# Designing a minibinder for an Aphidinae TauD/TfdA-like domain-containing protein

Target sequence: MATAFHHFMETMKNVILLHCIIQPESSGGESEVTDGLSVCDRLKEMDEDCYKTLSSVPVRWIDRGHDGGYNFHNVYVSPVICEDSCGNVKRINFSEHHRDSKFPVSIDRVHIWYDAIEKFVKIAYNEKIISTFKMKPGDILTFDNHRVLHGRKGYQGSRLLIGGYLDWDLIKSRTRVLQSQLSNTNIN

Starting binder sequence: MKLKVRARFFGSDDSDSVPFLLFRIPDPLELSLEEVKELAIQAWADANVDYSKDERDVEIEIER

Modelled complex:
């Protein structure tokens, strides 16, 4: 289960769209989605020290590759749980594939972090919190990747999902236009 | 071309916003990725205006 690392590096593209084209008929391949805000709230209630650990210990998130004819090696440093100035959860950063094993803290703090993330993940997979469903051809799943934790069960056979990104600013613009239209439907 | 789809909204009980939504195009190859994005933008806008867990029809006009 992970948020997409590329969105950690881009301030405007945090909405993911997944379009299922091919899904194997065998068992497996279920999508797993969890509202990360619910996970954070639950963790804070169950173990406030673990919550504080995940909201304070910095983690190195690494994205390496080749794009547009050049190599890149991006490093983004942040806690798993990012709060705004009011103490509200602003963003959740979690991807095992992008996590650097090197921590800029003492080894005792590293052990505490691993204990905390284990509890976080257990809550994220709690059957009363997680949504599990198998996408069928034609299904489109779209989510706020700064908030939602998503994953997939193992599968056998051919699977094809086409991915895309949406612009929150465009979505918000459309929302404001729609709100204005609804408010003005009876002006004459 | 106008297209109407049923969108399902999830995870709304404790929030002022919808974290994710799911909808289906009967033929997965009918729309281009850009057309699917436009439909999704409208679905998000509908969800933001009337936050709820209910399923709703979403309609959008697609230029071909």

All structures were computed, and every binding outcome was inferred from the scoring of a modelled interface rather than measured.

## F20Y

Binder F20, on the second strand, lay against target V33, L141 and F143. Its tyrosine mutant ranked about level with the starting design, which remained the running best. Y20 kept those contacts, reached target V148 and hydrogen-bonded to S131. Burying a hydroxyl costs desolvation, which may have offset the new bond.

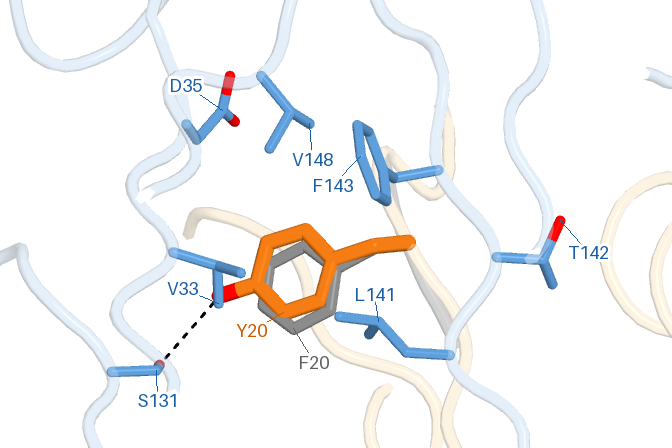
F20Y near target V33, S131, L141 and F143, with the old side chain gray, the new one orange and target residues blue. Throughout, dashed lines are the polar contacts of just the one model drawn; a bond that most other predictions lack is treated as absent in the text.

## D27N, W44S and N48M

Binder D27 had no steady partner. On the helix, W44 touched target V15, T142, F143, W168 and I171 and hydrogen-bonded to T142, while N48 bonded to T175. The mutant was predicted to bind far more weakly. S44 retained only target I171, M48 lost the hydrogen bond, and N27 stayed free. Removing the large buried ring was the likeliest cause, though it was not isolated.

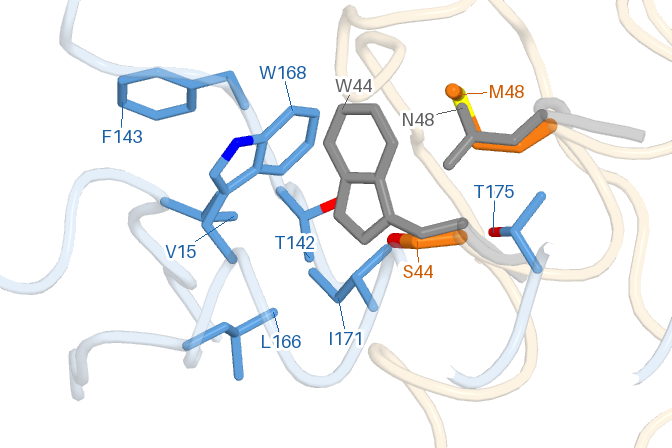
W44S and N48M near target T142, F143, W168, I171 and T175.

## P19A

Binder P19 touched target D35 and R147 and paired its backbone with D144. Alanine was predicted to improve binding, and this mutant became the running best. A19 kept the same contacts, while binder S12 gained a backbone hydrogen bond to target D35 and binder I41 reached target L166. Removing proline's rigid ring may have let the strand and preceding loop settle.

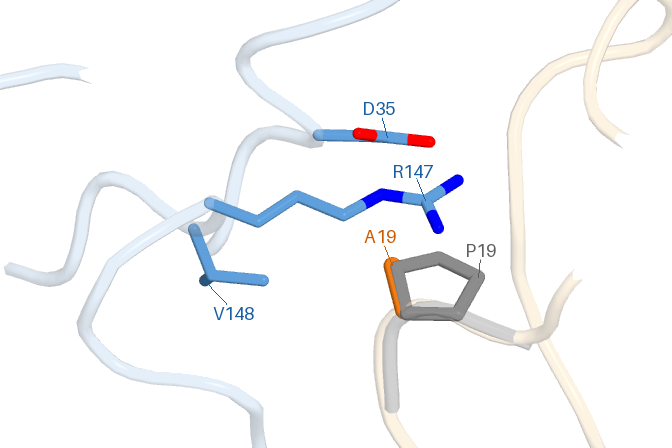
P19A beside target D35, R147 and V148.

## S15D, F20W, A40W and I41D

Binder S15 hydrogen-bonded to target R147, and F20 lay against V33, S131, L141 and F143. Binder A40 only grazed target L17, T142 and L166, while I41 met L166, L170, I171 and R174. The mutant ranked far lower. No reliable complex emerged, so its contacts could not be read. Crowding at position 40 and a charge in the largely nonpolar site of 41 were plausible culprits.

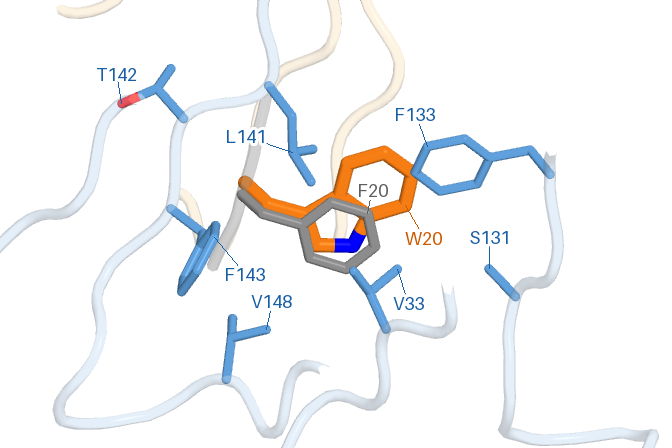
F20W near target V33, F133, L141 and F143.

## V49A

Binder V49 rested on target L178, Q179 and L182. Shortening it left the ranking about unchanged, and the running best stood. A49 touched only target L178, and binder N48 lost its bond to target T175, suggesting that this end of the helix contributed little.

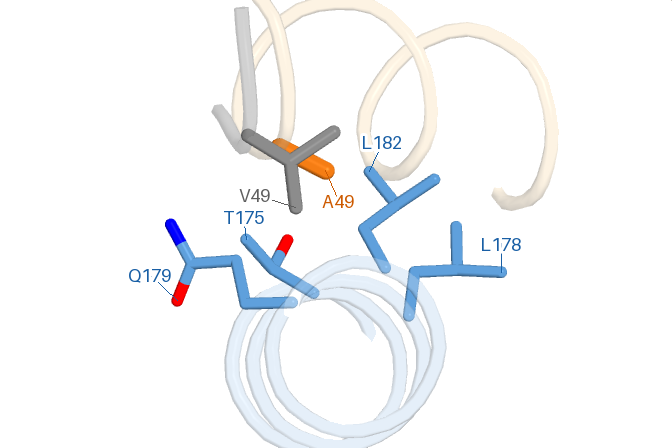
V49A beside target T175, L178, Q179 and L182.

## F23W

Binder F23 contacted target I140 through both its side chain and backbone hydrogen bonding. The tryptophan mutant was far inferior by the score. W23 lost both interactions and merely brushed target G138 and D139. The larger ring probably could not fit while the strands stayed paired.

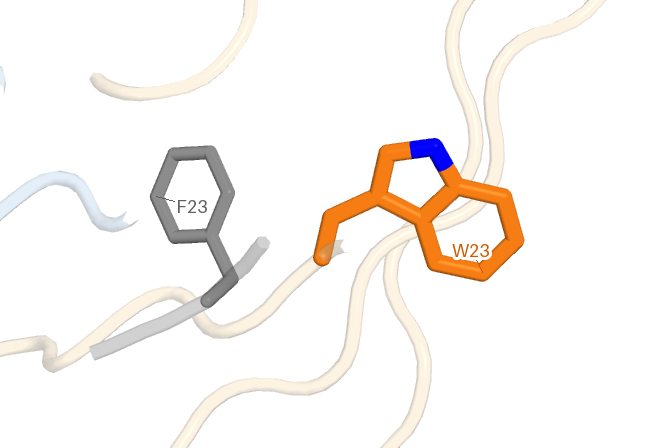
F23W, with the old binder laid onto the new pose and no target residue near enough to draw.

## S15R, F23V, W44Y and A45Y

Binder S15 bonded to target R147, F23 paired with I140, W44 filled the site around T142 and W168, and A45 touched R174. The mutant was expected to be a much weaker binder. R15 formed a salt bridge with target D41 but approached the like-charged R147, and V23 kept only backbone pairing. Y44 preserved most of tryptophan's contacts, while Y45 reached target T175, L178, Q179 and L182. Repulsion or looser strand packing might have outweighed these gains, but no mutation was isolated.

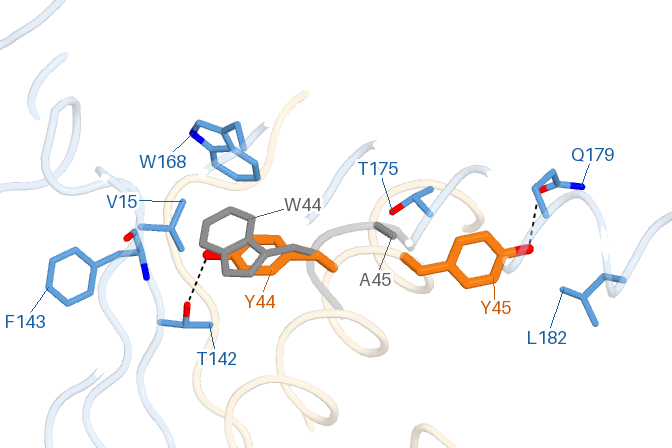
W44Y and A45Y near target T142, F143, W168, T175 and Q179.

## F20L, E38Y and W44A

Binder F20 and W44 occupied their hydrophobic sites, each touching target F143, and E38 formed a salt bridge with R174. Together the mutations were predicted to impair binding severely. L20 kept target V33, L141 and F143, but Y38 found no steady partner and A44 held only I171. The vacated tryptophan site again looked costly, although the lost salt bridge could have contributed.

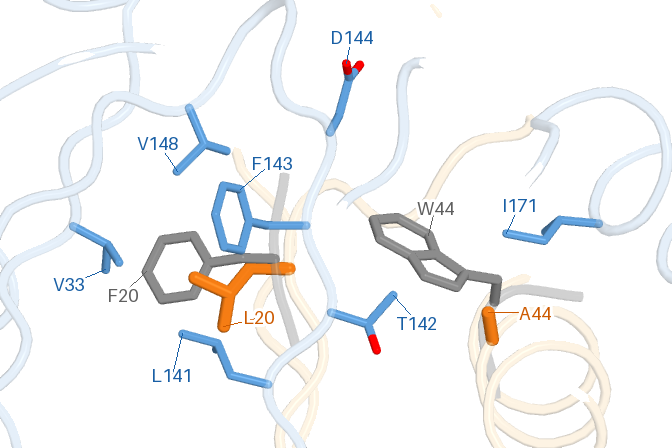
F20L and W44A near target V33, L141, F143 and I171.

## F20W, F23I, I25V and K37S

Binder F20 lay against target V33, S131, L141 and F143. F23 and I25 touched target I140 and paired with the backbones of I140 and G138 respectively, while K37 met L166. This mutant ranked higher and became the running best. W20 added target F133 and V148, I23 preserved the I140 interactions, V25 lost its backbone bond, and S37 made only glancing contact. Fuller occupation of the pocket by W20 was an attractive explanation, though the mutations came together.

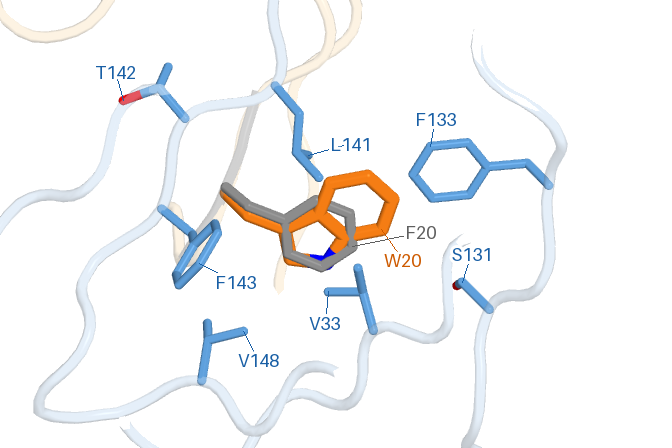
F20W among target V33, S131, F133, L141, F143 and V148.

## S12N, W44S and V49A

Binder S12 bonded through its backbone to target D35, W44 sat among V15, T142, F143, W168 and I171, and V49 touched L178 and Q179. The mutant was inferior to the running best by the score. N12 kept its bond, but S44 retained only target I171 and A49 only L178. Because V49A alone had been neutral earlier, suspicion fell mainly on W44S.

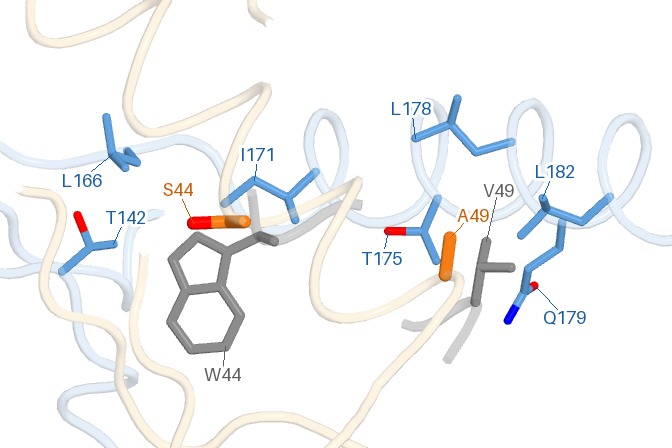
W44S and V49A near target T142, I171, L178 and Q179.

## G11P, S12D and V18F

In the binder's loop, G11 skimmed target D35 and R147, S12 bonded to D35, and V18 skimmed R147. Predicted binding hardly changed, and the mutations were not kept. P11 and F18 remained marginal, D12 lost its contact, and binder S15 lost its bond to target R147. These loop contacts therefore seemed dispensable.

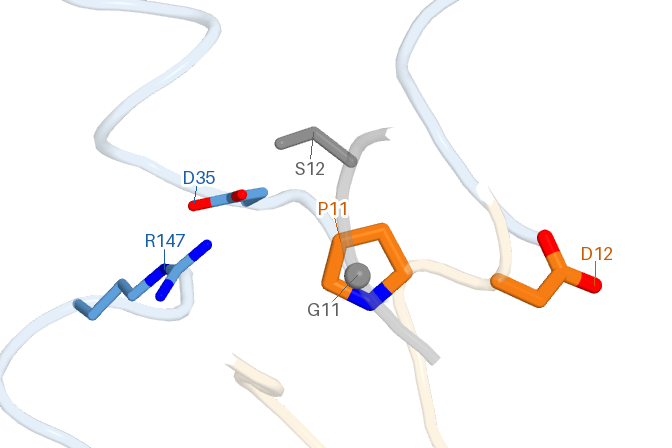
S12D and G11P near target D35 and R147, with the old binder laid onto the new pose.

## S17G

Binder S17 hydrogen-bonded to target R147 through both backbone and side chain. The glycine mutant scored about the same and was not carried forward. G17 kept the backbone bond, while binder D16 gained one to target R147 and touched L37, perhaps compensating for the lost hydroxyl.

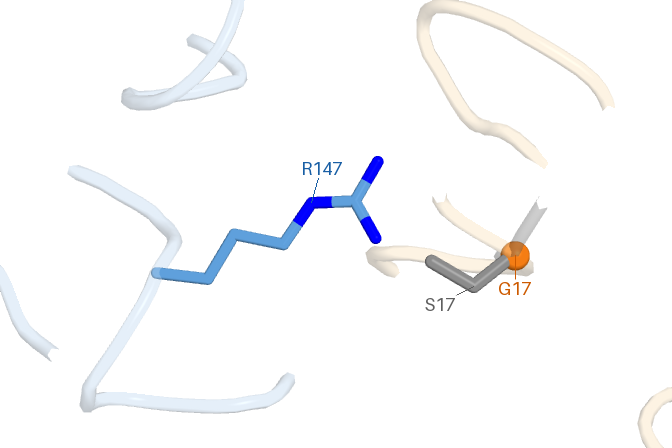
S17G beside target R147.

## S37K, L39I and Y51R

Binder S37 lay at the fringe of target L17 and L166, L39 grazed I140, and Y51 had no steady partner. The mutant was predicted to bind more tightly and took over as the running best. The restored K37 rested against target L17 and L166, I39 engaged I140, and R51 remained free. Lysine's long aliphatic stem and isoleucine's branch probably covered more nonpolar surface, although their shares could not be separated.

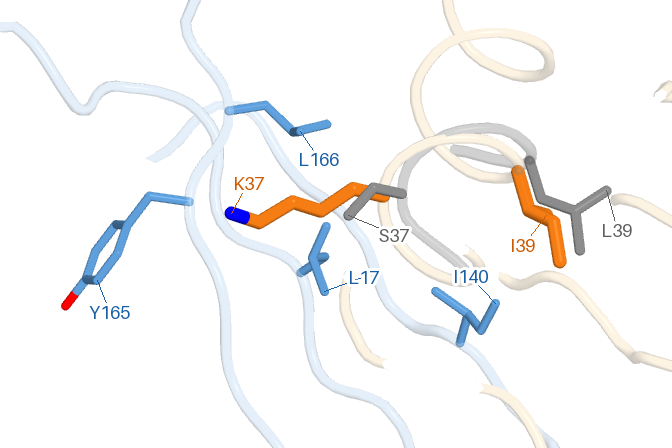
S37K and L39I near target L17, I140 and L166.

## W20Y

Binder W20 spanned target V33, S131, F133, L141, F143 and V148. With tyrosine there, the design ranked lower. Y20 hydrogen-bonded to target S131 but lost F133 and L141, and binder L22 and V25 also lost contacts. This single mutation supported the inference that filling the pocket mattered more than adding a polar bond.

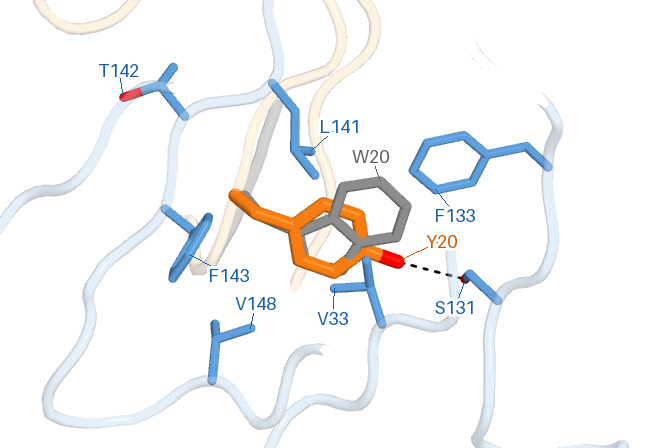
W20Y among target V33, S131, F133, L141 and F143.

## A40H

Binder A40 made only faint contact with target L17, T142 and L166. Histidine was predicted to impair binding greatly. H40 touched target L17, I140 and T142 and hydrogen-bonded to T142, yet binder I23 and V25 lost their side-chain contacts with I140. The ring apparently acted as a wedge, gaining contacts at the strand's expense.

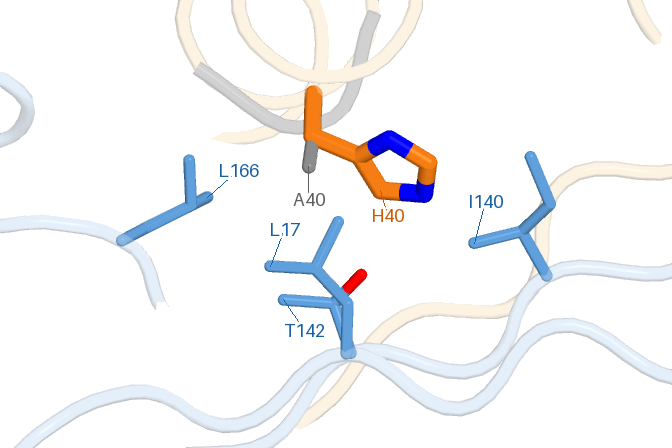
A40H among target L17, I140, T142 and L166.

## A19V, L22M and I39Q

Binder A19 paired with target D144 and touched R147, L22 lay against F133, D139 and L141, and I39 met I140. The mutant was expected to be a far weaker binder. V19 added target V148 and M22 added M135, but Q39 lost I140, and the binder's loop lost hydrogen bonds to target D35 and R147. Bulk at 19 or polarity at 39 might have been responsible, but the contacts did not settle which.

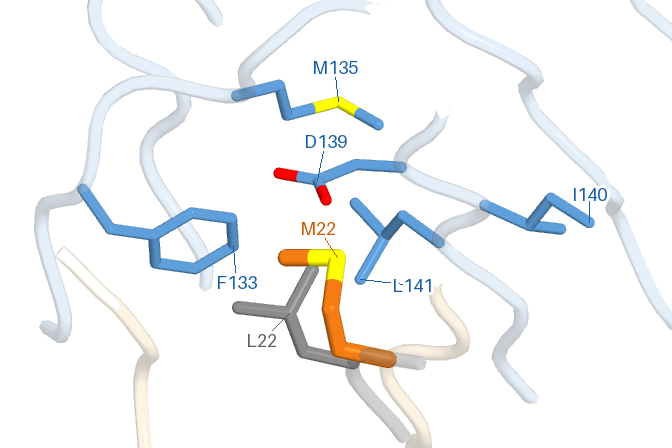
L22M near target F133, M135, D139 and L141.

## The final design

The best design was the S37K, L39I and Y51R mutant, which ranked far higher than the start and had a confidently predicted interface. Overall it carried P19A, F20W, F23I, I25V, L39I and Y51R, with K37 restored.

Final binder sequence: MKLKVRARFFGSDDSDSVAWLLIRVPDPLELSLEEVKEIAIQAWADANVDRSKDERDVEIEIER

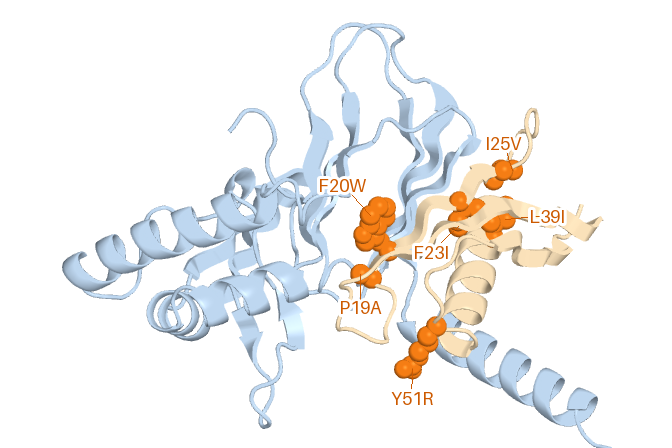
The final complex, with the target pale blue, the binder pale orange and side chains differing from the start as orange spheres.

## What this target wants from a binder

The predictions favored a strand whose backbone at binder positions 19, 21 and 23 paired with target D144, T142 and I140. Alanine was preferred to proline at 19. Tryptophan at 20 best filled the pocket lined by target V33, F133, L141, F143 and V148, and isoleucine or phenylalanine at 23 preserved strand pairing.

On the binder's helix, the favored designs kept W44 against target V15, T142, F143, W168 and I171, and a small alanine at 40. They placed aliphatic side chains at 36, 39 and 41, and lysine's stem at 37, against the nonpolar surface of target L17, I140 and L166. They also retained salt bridges from binder R24 to target D139 and from binder E38 to target R174, though neither was tested alone. Binder positions 11, 12, 17, 18 and 49 tolerated change.

The predictions argued against tryptophan at 23, bulk at 40 and, from combined mutants only, small residues at 44. Added contacts did not help when they came at the cost of the strand's fit against the target.